Biochemist: The binder covers a helical face of the target, a CinA C-terminal domain-containing protein, along with the neighbouring loops and strand.

Target sequence: MELETKILSKDIQQYLYDIKCTVATAESCTGGRIATAIIAVPGASDYFKGGVVSYTNEVKENLLHVSHETLEQETAVSEAVAKQMVVGACETLHTDYAIAATGCAGPSGGTPDIPVGTIWLACGNADDVHTLKLEADYGRDINLAVATNRALRLFIDYLKEKHPHEQAEN

Starting nanobody, numbered sequentially along its chain: QVQLQESGGGLVQPGGSLRLSCAASGSISSFFVFGWYRQAPGKQRELVAAILGDVIMNYADSVKGRFTISRDNAKNTVYLQMNSLKPEDTAVYYCTAEPRTDPPLYWGQGTQVTVSS

In silico complex, binder last:
Amino acid sequence: MELETKILSKDIQQYLYDIKCTVATAESCTGGRIATAIIAVPGASDYFKGGVVSYTNEVKENLLHVSHETLEQETAVSEAVAKQMVVGACETLHTDYAIAATGCAGPSGGTPDIPVGTIWLACGNADDVHTLKLEADYGRDINLAVATNRALRLFIDYLKEKHPHEQAEN
Amino acid sequence: QVQLQESGGGLVQPGGSLRLSCAASGSISSFFVFGWYRQAPGKQRELVAAILGDVIMNYADSVKGRFTISRDNAKNTVYLQMNSLKPEDTAVYYCTAEPRTDPPLYWGQGTQVTVSS
Repeated sequence: MELETKILSKDIQQYLYDIKCTVATAESCTGGRIATAIIAVPGASDYFKGGVVSYTNEVKENLLHVSHETLEQETAVSEAVAKQMVVGACETLHTDYAIAATGCAGPSGGTPDIPVGTIWLACGNADDVHTLKLEADYGRDINLAVATNRALRLFIDYLKEKHPHEQAEN
Repeated sequence: QVQLQESGGGLVQPGGSLRLSCAASGSISSFFVFGWYRQAPGKQRELVAAILGDVIMNYADSVKGRFTISRDNAKNTVYLQMNSLKPEDTAVYYCTAEPRTDPPLYWGQGTQVTVSS
């Protein structure tokens, strides 16, 4: 795991300690890499409740309550599915927040409409979900490492937006 | 704004070597991913090689074992070492950089590589 990703995970830990909130993960293409990055920082059990690796549509539906209709209409590689994965993870794991990733990391499986490298990231909860679409294709291993890093950055930026007083007072 | 400037292209015989350089106007430690793309006449631009930090490298199948991407933070430069060159490697080669903070993906102007007898 590259150094910046570990630094982001440490920053997330300090933020979650300060605001006394919990987080879960909902991962498809990243396969648990976001969870791995979170637990790489000692003490993560204080705020990280766990995650679901929803690698199939059936698991997205059954464990994360992703709508069957949404999966049929928009596919798993969509903003709508990423948002539902966040909300579902918060509900199923009973956390204040969740971080989700779903996409096509490659080397195959892309279409003209959803090319290889297309990865939707999301974080937040039922009240507000932020998303980010990754579109660059650097090859599977780099795409997944970038997705992990950007998911953590999306979440730390989300926390700073929602809790600016905690950051400013410290 | 960051500017990327490629150099080291040119004409080379089949089986020869070239080393492409990409100099950045800002510190390359400010970037998360560097890439080399190429575009041959009448073809779409394709990824040749990418490097994340100093840790992960990826190569197109057509160049594996022949090309090596590297970075030198002290010289603020990214390299593409191209060995055992073939006529099908003829293209304009572009350097790209993705910053650690918000976008955009930066592109150089390109350097021509021609592999011909």

Structural biologist: All the structures and effects we discuss come from a model, so they are plausible but untested predictions.

Biochemist: The first round edits the binder's V to M at position 33 in CDR1 and M to Y at position 57 in CDR2. V33 packs on target Y138 and I142, while M57 grazes I142. What's the predicted effect on binding?

Structural biologist: Negative, strongly. The variant has no reliable placement. Methionine may crowd the site, but either edit could be responsible.

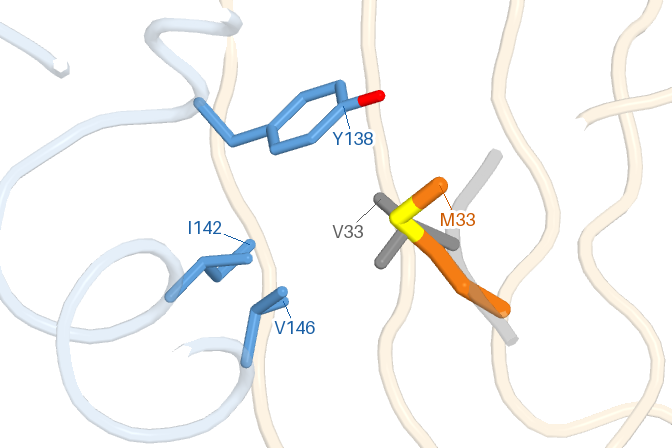
V to M at binder position 33 near target Y138, I142 and V146, with the old side chain gray, the new one orange and target residues blue. In every panel, a dashed line is a polar contact in that particular model; the description keeps to bonds found in a majority of the models.

Biochemist: Does A to K at position 50, where the CDR2 alanine rests on target Y138, compromise recognition?

Structural biologist: Yes, predicted recognition is badly compromised, with no convincing pose. A long, charged side chain probably cannot fit against that ring.

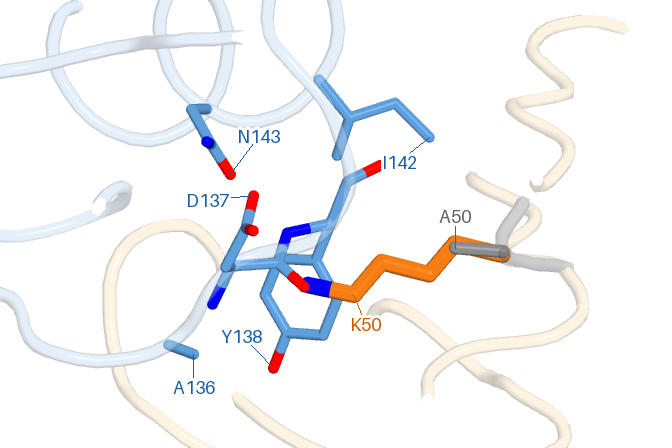
A to K at position 50, overlaid on the starting pose near target Y138 and I142.

Biochemist: Would A to F at position 50, against that same tyrosine, likely compromise the hold?

Structural biologist: Yes, likely severely; the pose is again uncertain. Phenylalanine is uncharged, so I infer that size is the shared problem.

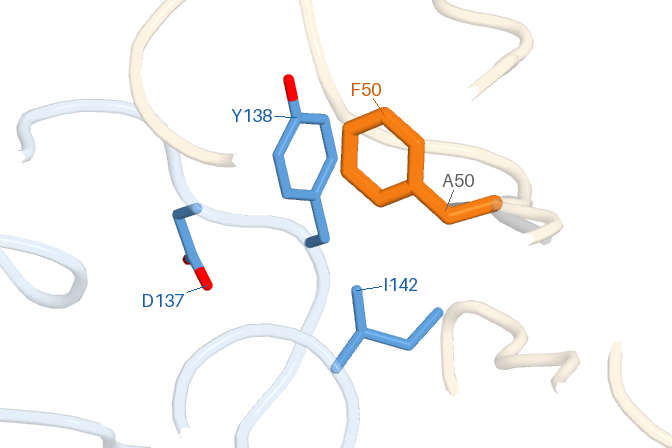
A to F at position 50, overlaid on the starting pose near target D137, Y138 and I142.

Biochemist: Take A to N at position 50, with I to E at position 56, whose CDR2 isoleucine lies on target D141 and I142. Describe the change in predicted affinity.

Structural biologist: Predicted affinity falls steeply, and no dependable pose emerges. Asparagine may crowd Y138 and glutamate may repel D141, but their effects are inseparable.

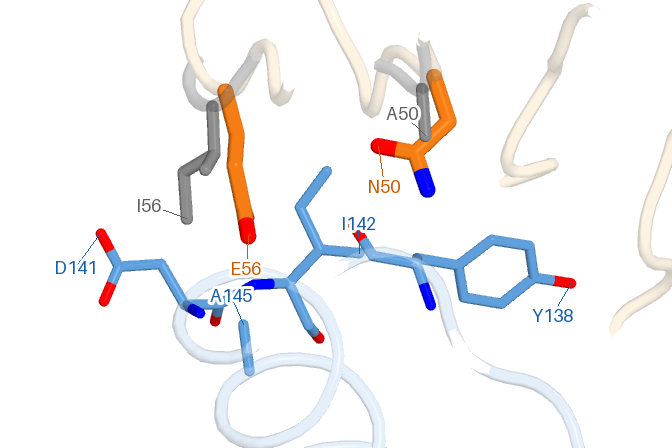
Edits at positions 50 and 56, overlaid on the starting pose near target Y138, D141 and I142.

Biochemist: Next come L to F at position 52 and N to D at position 58, both in CDR2. L52 contacts target E2, I142 and A145; N58 hydrogen-bonds to Y138's backbone and packs on Y138 and G139. Stronger or weaker than the running best?

Structural biologist: Much weaker, as predicted, with no trustworthy placement. The ring could be too bulky, or aspartate unwelcome near acidic target residues. The starting design remains the running best.

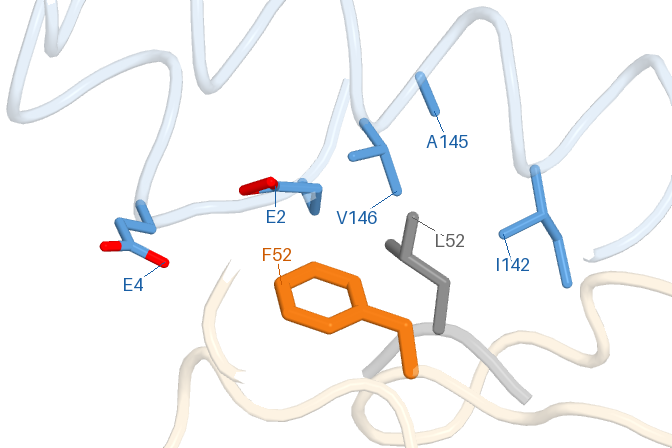
L to F at position 52, overlaid on the starting pose near target E2, I142 and A145.

Biochemist: Now R to K at position 100 in CDR3. The arginine forms a salt bridge with target E4, and its backbone hydrogen-bonds to R150. Is binding preserved, improved or reduced?

Structural biologist: Improved in the model, making this the running best. Lysine keeps both interactions, while binder L52 loses target A145 and binder N58 stops packing on Y138. The contacts don't explain the gain.

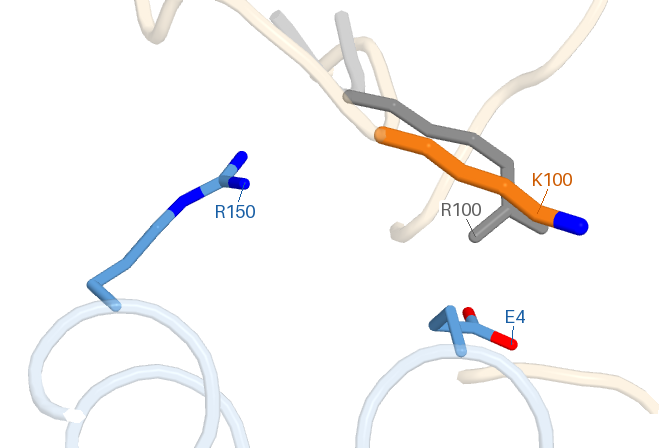
R to K at position 100, with target E4 and R150.

Biochemist: In CDR3, take P to H at position 99 and L to K at position 105. P99's backbone bonds to target R150, and L105 leans on Y138. The predicted effect?

Structural biologist: Negative, markedly. Histidine keeps the backbone bond, but lysine hardly reaches Y138. Losing hydrophobic cover or proline's rigidity could each contribute.

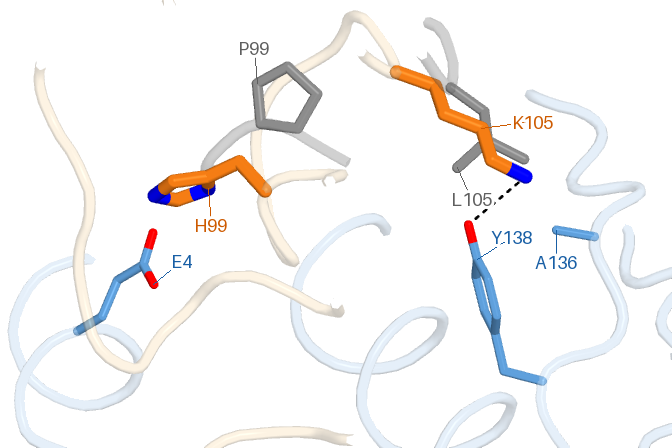
Edits at positions 99 and 105, with target E4, A136 and Y138.

Biochemist: Does N to Q at position 58 compromise recognition? The asparagine still bonds to target Y138's backbone.

Structural biologist: No, predicted recognition is essentially unaffected. The longer amide bonds to the backbone of target R140 and D141 instead, and packs on G139, D141 and I142. That seems an even trade, and N58 stays.

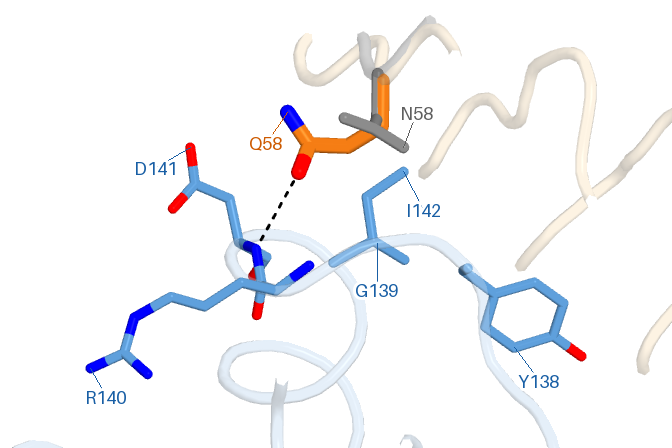
N to Q at position 58, with target residues Y138 through I142.

Biochemist: Would L to M at position 105, where leucine meets target Y138, likely compromise the hold?

Structural biologist: Unlikely; the hold probably stays the same. Methionine also packs on the ring, apparently an equivalent hydrophobic partner. Leucine remains.

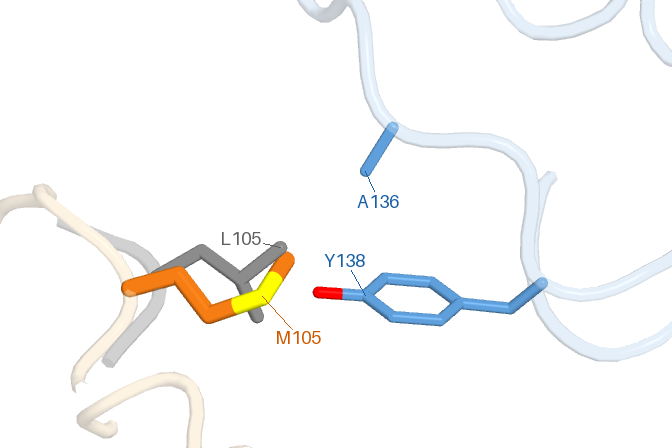
L to M at position 105, with target A136 and Y138.

Biochemist: Combine A to I at position 50 with N to Q at position 58. Both original residues contact target Y138. How does predicted affinity change?

Structural biologist: It falls sharply, leaving no credible pose. Glutamine alone is tolerated, so isoleucine is the likely cause, consistent with little room at position 50.

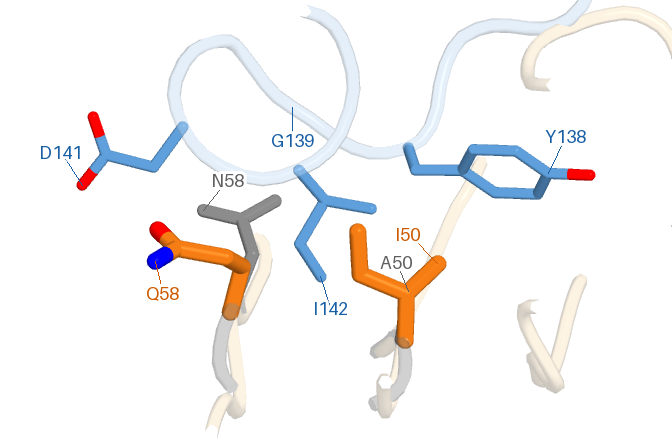
Edits at positions 50 and 58, overlaid on the earlier pose near target Y138, G139, D141 and I142.

Biochemist: Next are F to E at position 32 in CDR1 and D to R at position 102 in CDR3. F32 packs on target E2, V146 and N149; D102 has no lasting contact. Stronger or weaker?

Structural biologist: Stronger by prediction, so both join K100 in the running best. E32 keeps V146 and forms a salt bridge with target R150, while R102 packs on target L132. Binder L52 trades E2 for A145 and V146, and N58 packs on Y138 again, though binder Y37 loses a bond to target D137's backbone. Charge pairing may help, but neither edit is isolated.

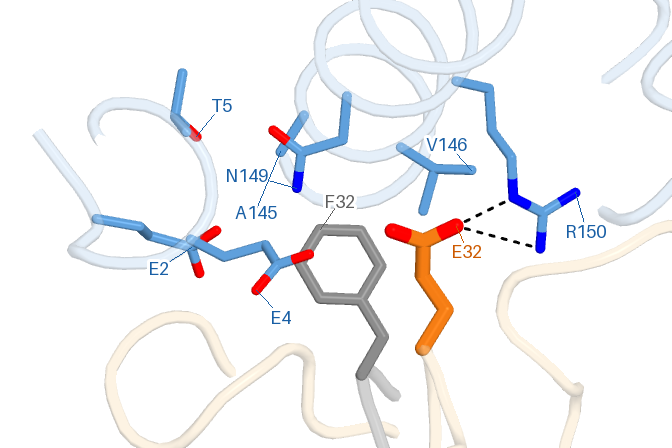
F to E at position 32, with target E2, V146, N149 and R150.

Biochemist: Consider I to F at position 51 in CDR2 and T to K at position 101 in CDR3. The old residues just brush target I142 and R150, respectively. Is binding preserved, improved or reduced?

Structural biologist: Greatly reduced, the model predicts. F51 still only brushes I142, and K101 sits near target R150 and R153. Binder N58 loses its Y138 packing, though Y37 and K100 gain hydrogen bonds. Charge repulsion or a disturbed CDR2 might be responsible.

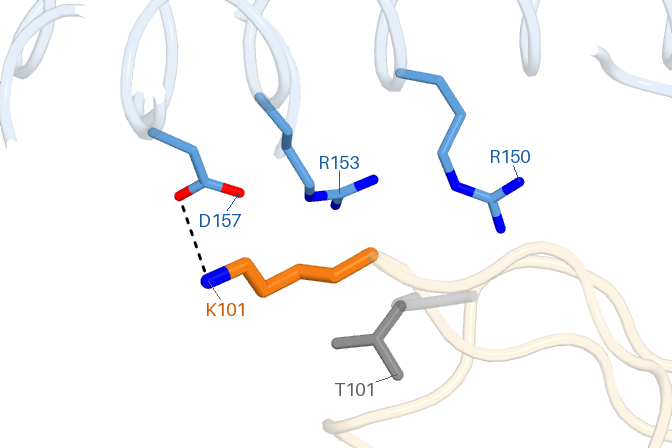
T to K at position 101, with target R150, R153 and D157.

Biochemist: Now I to L at position 56 and P to V at position 104. I56 lies on target D141 and I142; P104, in CDR3, makes no steady contact. The predicted effect?

Structural biologist: Positive, by a wide margin, and both enter the running best. L56 keeps the same partners and V104 stays off the target. However, binder P103 now packs on target L132 and L134, and R102's backbone bonds to R150, while E32 loses its R150 salt bridge. Removing proline may let CDR3 settle, although leucine could also contribute.

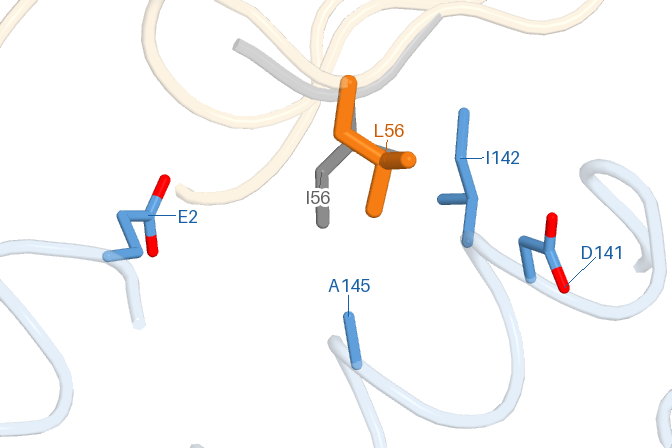
I to L at position 56, with target E2, D141, I142 and A145.

Biochemist: Does R to S at position 102, whose backbone bonds to target R150, compromise recognition?

Structural biologist: No, modelled recognition is about the same. Serine keeps that bond, suggesting the long side chain is dispensable. The edit isn't carried forward.

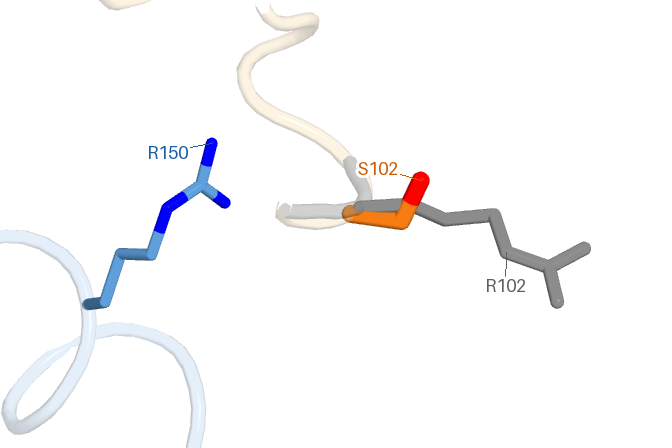
R to S at position 102, with target R150.

Biochemist: Would R to Y at position 102, at that same contact, likely compromise the hold?

Structural biologist: Unlikely; it probably changes little. Tyrosine only skims R150, so even the backbone bond appears optional. Arginine stays.

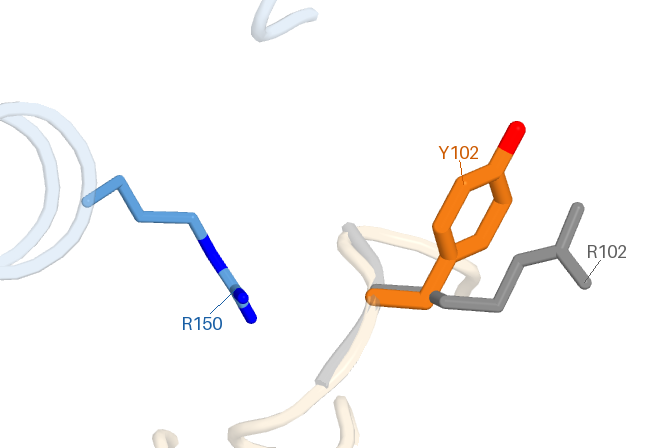
R to Y at position 102, with target R150.

Biochemist: Take P to Q at position 103 and L to I at position 105. P103 packs on target L132, L134 and R150; L105 now only grazes Y138. Describe the change in predicted affinity.

Structural biologist: Predicted affinity holds steady. Q103 keeps L132 and hydrogen-bonds to R150 and target K133's backbone; I105 skims A136 and Y138. Binder E32 swaps a bond to N149 for the R150 salt bridge, and R102 loses its backbone bond. Gains and losses seem to cancel, so neither edit is kept.

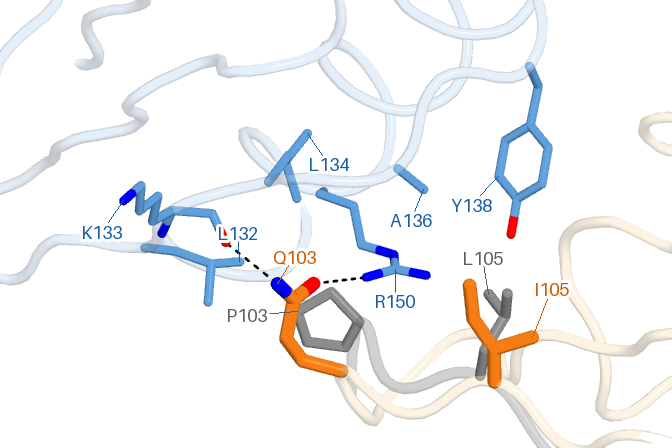
Edits at positions 103 and 105, with target L132, K133, L134, Y138 and R150.

Biochemist: Which design is best overall?

Structural biologist: The one carrying E32, L56, K100, R102 and V104. It is predicted to bind far better than the start, with a confidently modelled interface.

Final sequence: QVQLQESGGGLVQPGGSLRLSCAASGSISSFEVFGWYRQAPGKQRELVAAILGDVLMNYADSVKGRFTISRDNAKNTVYLQMNSLKPEDTAVYYCTAEPKTRPVLYWGQGTQVTVSS

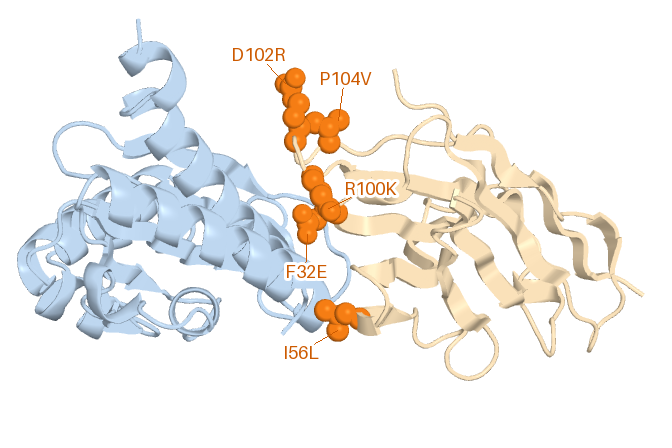
The whole final complex, with the target pale blue, the binder pale orange and changed side chains as orange spheres.

Biochemist: What does this target want from a binder?

Structural biologist: The predictions favor enclosing target Y138 with binder V33, framework L47 and a small A50, with hydrogen bonds from E98 and an amide at position 58. Leucines at positions 52 and 56 cover the helix around target I142.

Target R150 takes backbone bonds from CDR3 and a salt bridge from binder E98. Binder K100 pairs with target E4, binder E32 pairs with target R153, and binder P103 covers target L132 and L134. Position 102 tolerates varied side chains, and position 105 accepts similar hydrophobic ones.

Above all, the predictions argue against enlarging position 50. Less certainly, since these come from paired edits, they disfavor extra bulk at positions 33, 51, 52 and 57, acids at 56 and 58, histidine at 99, and lysine at 101 or 105.